# Mutations at the interface of a nanobody and a TPR repeat protein

The target is a TPR repeat protein from Cytophagales.

Target sequence: MNSSRLNQLLKFLQEDPNDPFTIYALATEYKTHDASKSRMYFEKLLKDHPDYLPTYYHVAQLYMALGLKQQAEESFLKGIDLAKTQNNSLALRELQNAYNEFLFDDE

Starting nanobody, numbered sequentially: EVQLVESGGGLVQAGGSLRLSCAASGFTSPPNRMDWYRQAPGKQRVVVASILRGGSANYSNSVKGRFTISRDNAKNTVYLQMNSLKPEDTAVYYCAAFQAGVRPGLDEYWGQGTQVTVSS

Backbone model:
Amino acid sequence: MNSSRLNQLLKFLQEDPNDPFTIYALATEYKTHDASKSRMYFEKLLKDHPDYLPTYYHVAQLYMALGLKQQAEESFLKGIDLAKTQNNSLALRELQNAYNEFLFDDE
Amino acid sequence: EVQLVESGGGLVQAGGSLRLSCAASGFTSPPNRMDWYRQAPGKQRVVVASILRGGSANYSNSVKGRFTISRDNAKNTVYLQMNSLKPEDTAVYYCAAFQAGVRPGLDEYWGQGTQVTVSS
């Protein structure tokens, strides 16, 4: 855990509670330290910023790690659809590759 | 290829000032956040100042009021103006950039650091 990074992110969040980058950075900072808080911030992004594309790769991976396979698949598919509508070919390729790996590891 | 190159470090007497620069190259757009970190001998690397793409800035309590972070998005350069320097400010200062990308997590980029030594 990097307390100084976390403190700076929390200060930015206090100044702008609706900034998707700051929420995303908090979610990623907690990812290995506090899965419950990481999940809370990723789910806040899903609710408040459904068009924030970076969320979907991470939240799908988080749900896989928690054993929540149905939510992981839904997150991959939503992310793929969003990458298509945003014409983001790099994100689409990465999400499709990760989704294919998810399907093969689902056994 | 992304590169961050710090400059402006050196030896300064207590009470003096230094201005650090960090030139960022290889970015297609300005990074979402740029930070200055420092690492004193035997201590953890800690953030001293952060600035968002839009210009909002935050500081650690130990440097607030003495240090000022600023950025020039057209040049992808971040600056740290350090005033009223103390021996406790002696450290290697690192520039870092953070961007939400297409890969998992934040894309993090780090410079190699510049030494700041404050003599009493």

All structures and binding outcomes described here are computed predictions rather than measurements.

## The CDR loops against target F12, F21 and Y24

Design 1 introduces N32→F in CDR1 and A100→V in CDR3. Both original residues rest on target F21, and the alanine also meets target Y24 and P54. Versus the starting nanobody, this variant is predicted to be a much weaker binder. No reliable pose emerges, so crowding near F21 is only a possible cause. The start remains the working design.

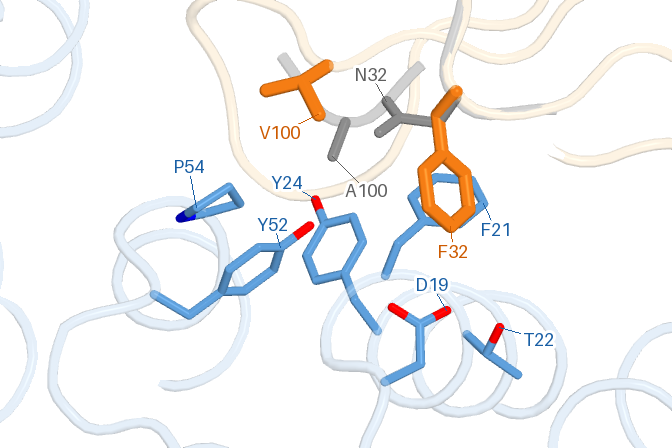
N32→F and A100→V overlaid on the starting pose near target F21, Y24 and P54, with old side chains gray, new ones orange and target residues blue. Dashes in these pictures mark polar contacts in a single prediction; only those that persist from model to model count as bonds in the text.

Design 2 pairs Y59→R in CDR2 with G101→Y in CDR3. The Y59 backbone hydrogen-bonds to target K11, while G101 grazes target P54. The predicted effect on binding is detrimental. Y101 gains a backbone hydrogen bond to target Y24, but R59 only brushes target Q8 and K11, and binder N58 loses its bonds to target Q8 and E15. Loosening CDR2 may outweigh the gain.

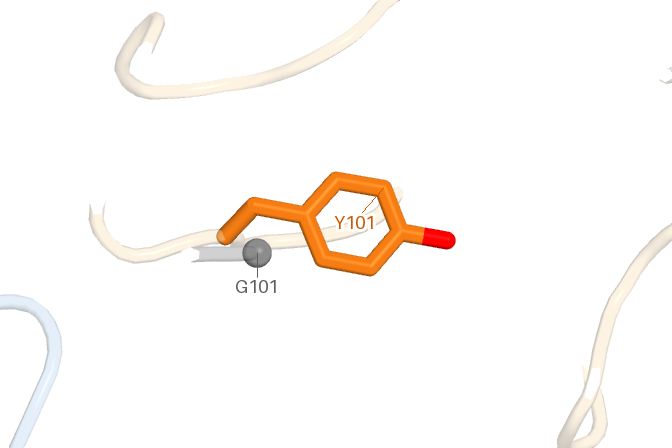
G101→Y, with no target residue near enough to draw.

Design 3 combines S56→V, at a CDR2 serine that skims target F12 and E15, with A100→L, facing target F21, Y24 and P54. Predicted affinity decreases. V56 packs against F12, and L100 keeps the alanine's partners, suggesting that leucine adds bulk without a useful new interaction.

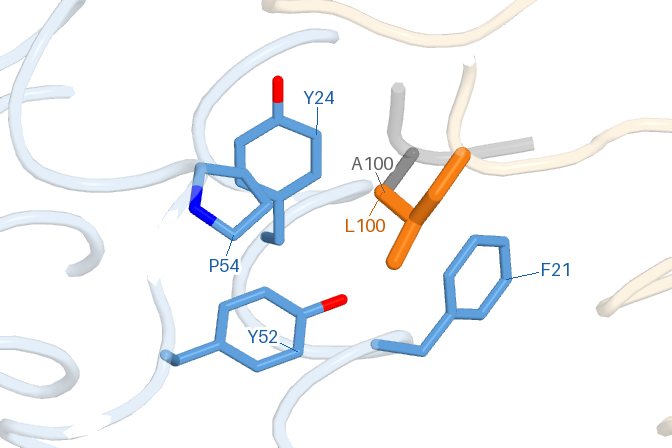
A100→L beside target F21, Y24, Y52 and P54.

Design 4 carries S56→R and, in CDR3, F98→Y. The serine lightly touches target F12 and E15, as the phenylalanine does target R5 and F21. This variant is predicted to be a much stronger binder than the start and becomes the working design. R56 lies against F12 and forms a salt bridge with E15, while Y98 packs against R5 and hydrogen-bonds to it. Both plausibly turn marginal contacts into specific ones, though this design cannot separate their contributions.

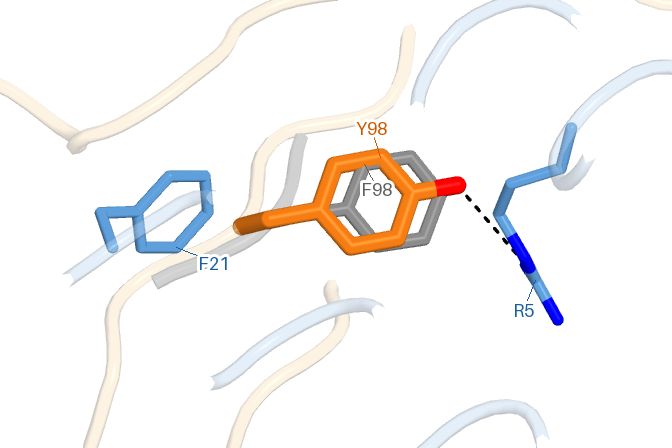
F98→Y beside target R5 and F21.

Design 5 makes A100→M and D107→I in CDR3. The alanine contacts target F21, Y24 and P54, and the aspartate touches and hydrogen-bonds to Y24. The computed effect on binding is strongly detrimental. Isoleucine cannot make a side-chain hydrogen bond, but without a dependable pose the cause is unresolved.

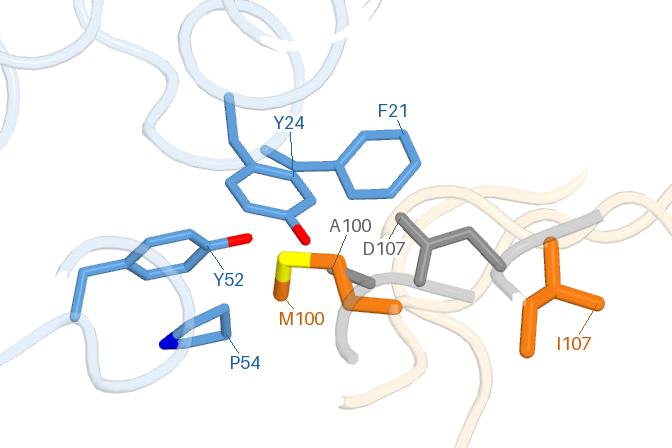
A100→M and D107→I near target F21, Y24 and P54.

## Contacts around target R5, Q8 and E15

Design 6 introduces R33→W in CDR1 and S50→R in CDR2. R33 rests on target F21 near the like-charged target R5, and S50 contacts target F12. Predicted affinity falls sharply, and the nanobody cannot be placed with confidence. Either large side chain might obstruct docking.

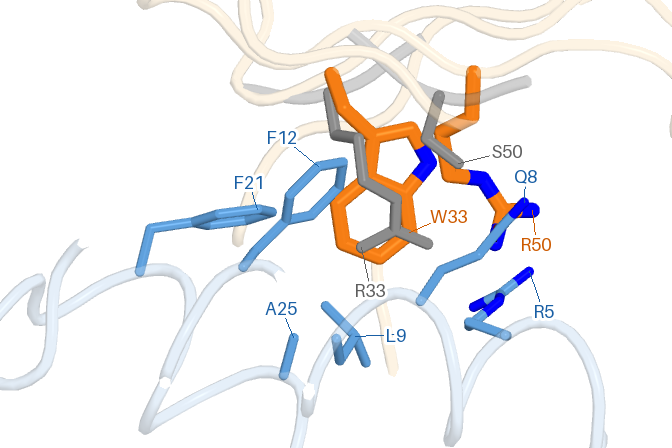
R33→W and S50→R near target R5, Q8, F12 and F21.

Design 7 combines R33→M, at the same site by target R5 and F21, with R103→K, whose CDR3 arginine contacts target Y57 and forms a salt bridge with target E94. Versus the working design, this variant is predicted to be the stronger binder, and both mutations are carried forward. M33 nestles among target R5, L9, F12 and F21, while K103 keeps the salt bridge. Binder Y37 and S50 gain hydrogen bonds to target N2 and Q8, respectively. Methionine plausibly relieves charge repulsion and fills a hydrophobic patch, although it is not tested alone.

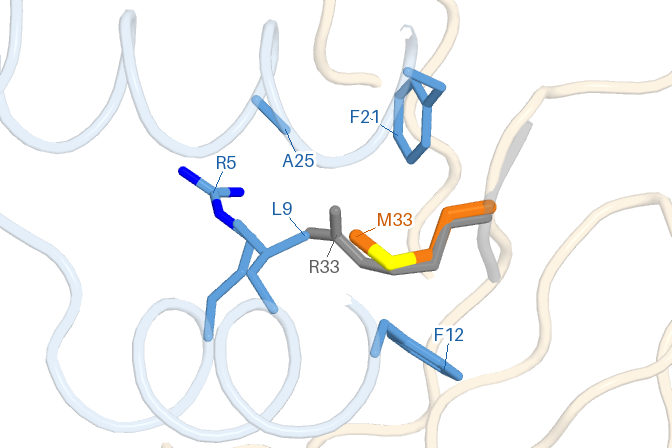
R33→M among target R5, L9, F12 and F21.

Design 8 makes N32→S and Y98→H. N32 touches target F21, while Y98 now contacts target R5, F21 and A25 and hydrogen-bonds to target T28. The predicted effect on binding is roughly neutral, and the working design stays. S32 still touches F21 and H98 hydrogen-bonds to R5, so these polar replacements appear adequate.

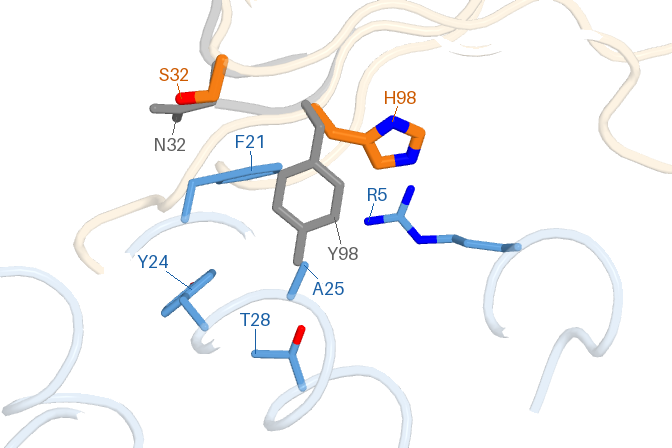
N32→S and Y98→H near target R5, F21 and T28.

Design 9 carries R56→N and N58→D in CDR2. R56 contacts target F12 and pairs with target E15. N58 touches target K11 and F12 and hydrogen-bonds to E15 and, through the backbone, to target Q8. Modelled affinity drops steeply. Both new residues touch F12 and D58 forms a salt bridge with K11, but neither holds E15. Losing those bonds while placing a negative charge near the glutamate probably costs more than the new bridge returns.

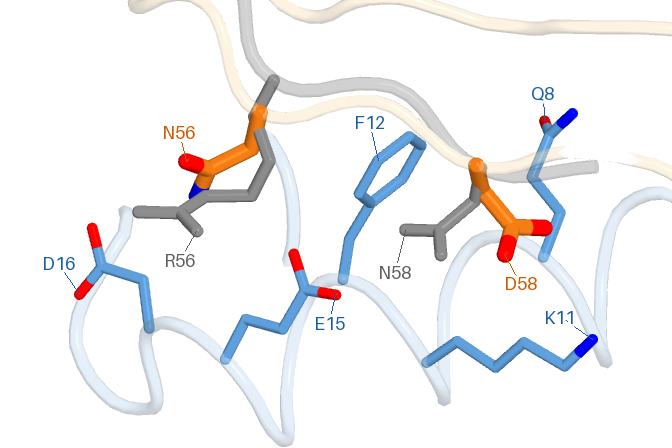
R56→N and N58→D near target K11, F12 and E15.

Design 10 pairs N32→M, beside target F21, with S50→N, whose serine contacts target F12 and hydrogen-bonds to target Q8. Against the working design, it is predicted to bind far more weakly. Both positions keep their packing, but N50 lacks the hydrogen bond, and binder N58 loses its bonds to target Q8 and E15. The larger residue at 50 may disturb this polar network, even though binder R56 gains a salt bridge to target D16.

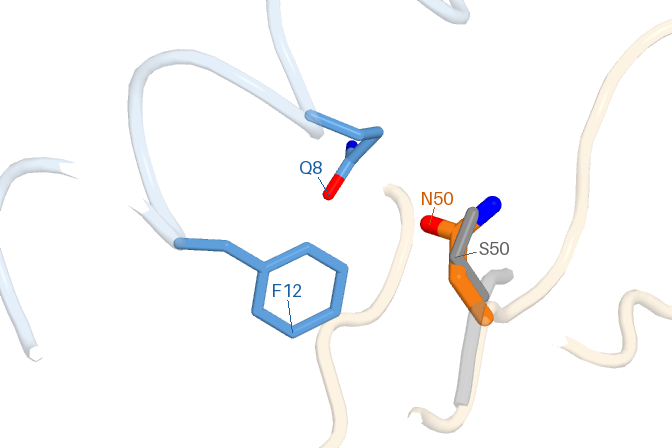
S50→N beside target Q8 and F12.

Design 11 introduces N58→Y and D107→Y, replacing residues that hydrogen-bond to target Q8 and E15 and to target Y24, respectively. The modelled effect on binding is severely detrimental. Y58 lies against target Q8, K11 and F12, while Y107 only grazes target L90. Aromatic packing apparently fails to replace the lost hydrogen bonds.

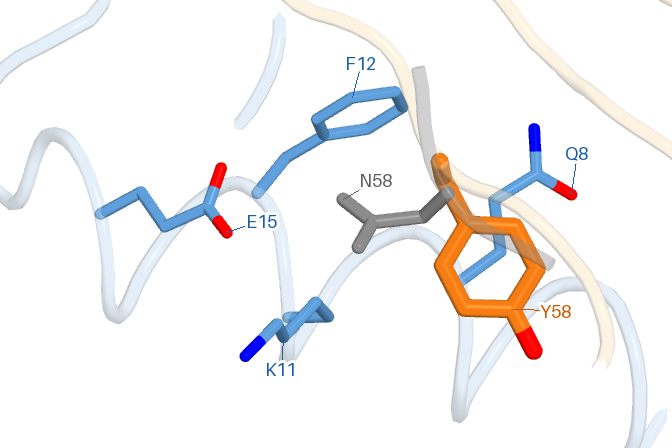
N58→Y beside target Q8, K11, F12 and E15.

## CDR3 and the accompanying CDR1 and CDR2 contacts

Design 12 makes A100→Q and P104→N, where alanine contacts target Y24 and P54 and proline contacts target Y57 and H58. Predicted affinity is about maintained, and neither mutation is kept. Q100 retains the alanine's partners, reaches target F21 and hydrogen-bonds to target Y52. N104 has no stable contact, and binder K103 loses its salt bridge. Gains and losses may cancel, and position 100 seems able to accept a longer side chain with a polar tip.

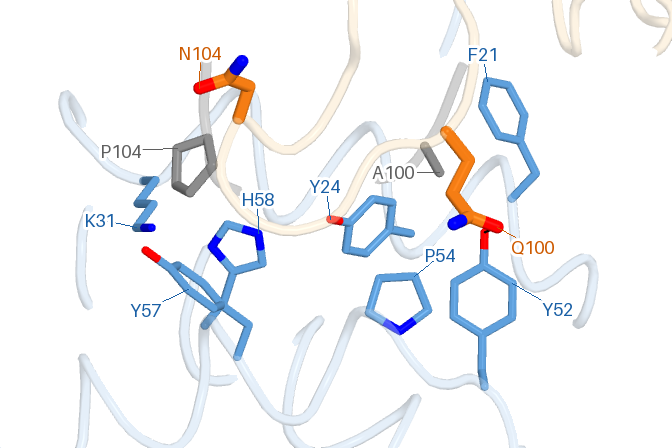
A100→Q and P104→N near target Y24, Y52, Y57 and H58.

Design 13 combines N32→T, at target F21, with A100→F, at target Y24 and P54. Versus the working design, it is expected to be a much weaker binder. T32 keeps its contact, but F100 scarcely reaches Y24, and binder K103 and P104 lose their salt bridge to target E94 and packing with target H58, respectively. The rigid ring may displace CDR3.

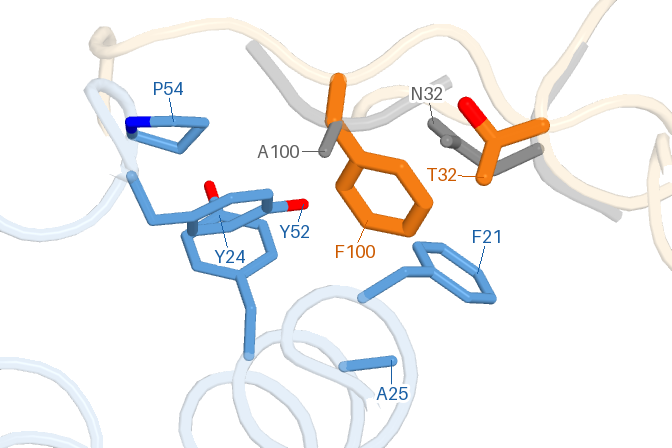
N32→T and A100→F near target F21, Y24 and P54.

Design 14 carries S50→E and R56→V, replacing the hydrogen-bond partner of target Q8 and the salt-bridge partner of target E15. The predicted effect on binding is strongly unfavorable. Both positions keep their packing, and E50 forms a salt bridge with target R5. That gain probably cannot offset the loss of the original polar bonds.

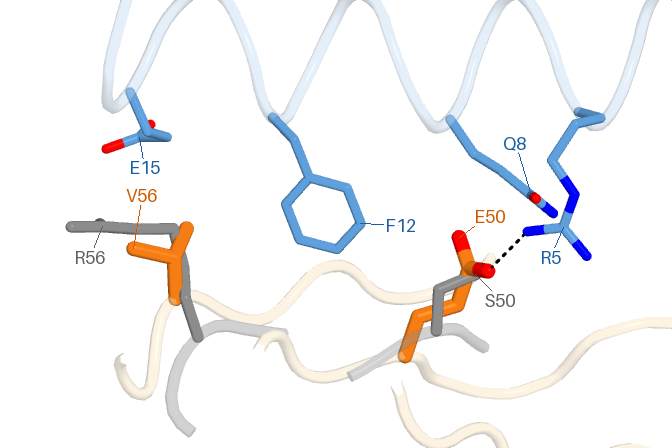
S50→E and R56→V near target R5, Q8, F12 and E15.

Design 15 introduces R56→F and Y98→L. The arginine engages target F12 and E15, and the tyrosine target R5, F21, A25 and T28. Computed affinity decreases. F56 keeps only F12, and L98 only R5 and F21. Neither side chain can make a salt bridge or conventional hydrogen bond, which likely explains the decline.

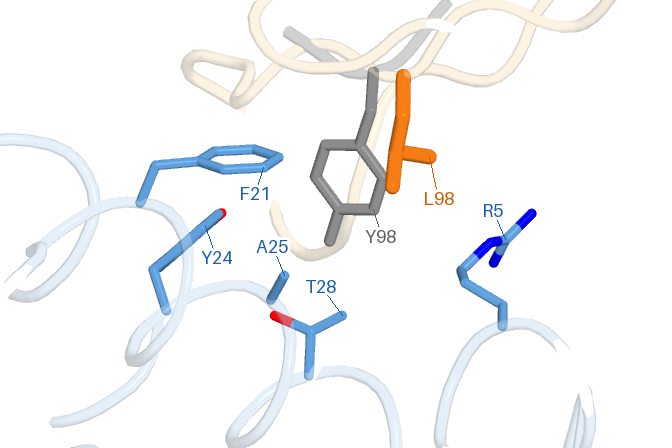
Y98→L near target R5, F21, A25 and T28.

Design 16 pairs R56→I, again at target F12 and E15, with V102→P, whose CDR3 valine contacts target Y57, A91 and E94. It is predicted to bind more weakly than the working design. I56 loses E15, P102 settles against target L90 and A91, and binder G101 loses its backbone bond to target Y24. Both the missing charge and a loop reshaped by proline may contribute.

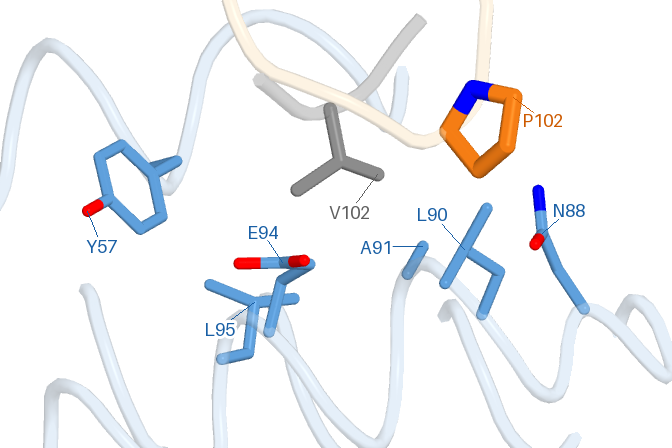
V102→P near target Y57, L90, A91 and E94.

Design 17 makes Y98→F and D107→M, replacing residues that hydrogen-bond to target T28 and Y24, respectively. The predicted effect on binding is about neutral, leaving the working design unchanged. F98 contacts target R5, M107 finds no steady partner, and binder V102 gains a backbone bond to target H58. Both original bonds seem dispensable, which suggests, without isolating it, that R56 matters more than Y98 in design 4.

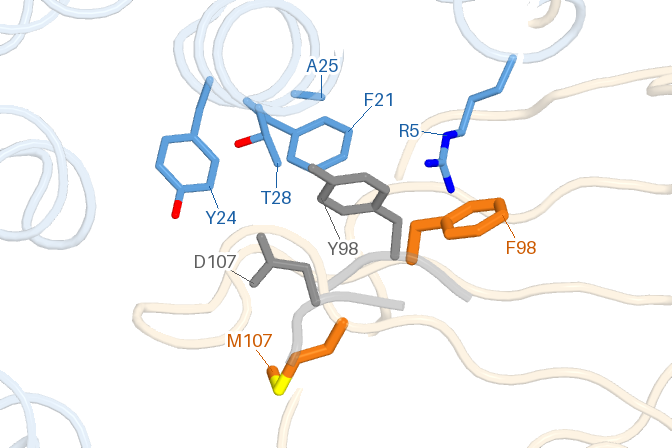
Y98→F and D107→M near target R5, Y24 and T28.

Design 18 combines R56→T, at target F12 and E15, with V102→P, at target Y57, A91 and E94. Predicted affinity declines. T56 touches only F12, P102 shifts toward target L90, and binder N58 and G101 lose backbone bonds. As in design 16, the lost E15 salt bridge and an altered CDR3 are plausible causes.

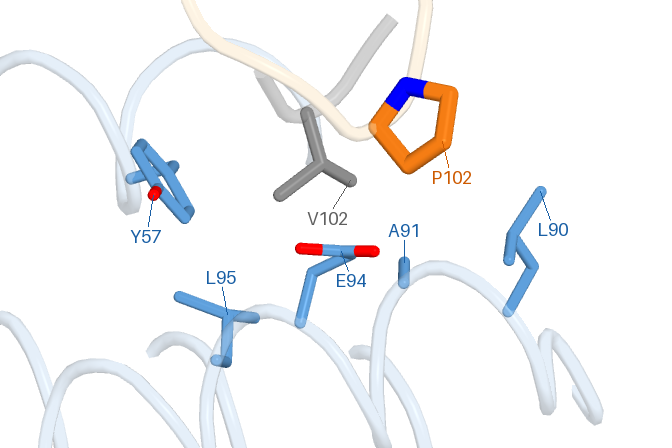
V102→P beside target Y57, L90, A91 and E94.

## The interface as a whole

Design 7 is the best overall, carrying R33→M, S56→R, F98→Y and R103→K. It is predicted to bind far better than the start, with a confidently modelled interface.

Final sequence: EVQLVESGGGLVQAGGSLRLSCAASGFTSPPNMMDWYRQAPGKQRVVVASILRGGRANYSNSVKGRFTISRDNAKNTVYLQMNSLKPEDTAVYYCAAYQAGVKPGLDEYWGQGTQVTVSS

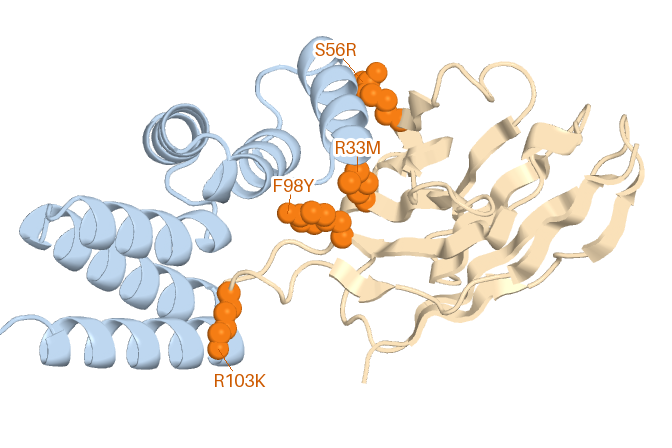
The final complex, with the target pale blue, the binder pale orange and mutated side chains as orange spheres.

The predictions favor a binder that covers target F12 and F21 and makes polar bonds around them. In CDR2, that means arginine at 56 to pair with target E15, a small hydrogen-bonding serine at 50 for target Q8, and asparagine at 58 to link both. Position 33 appears best served by a flexible, uncharged hydrophobic residue beside target R5.

In CDR3, the predictions favor an aromatic ring at 98, alanine or glutamine at 100, and valine over proline at 102. The salt bridge from binder K103 and the hydrogen bond from binder D107 appear expendable when other contacts compensate.

The predictions disfavor removing the charge at 56, enlarging 50, placing aspartate or tyrosine at 58, and putting larger hydrophobic residues at 32 or 100. Because every design changes two residues together, each of these preferences remains an inference.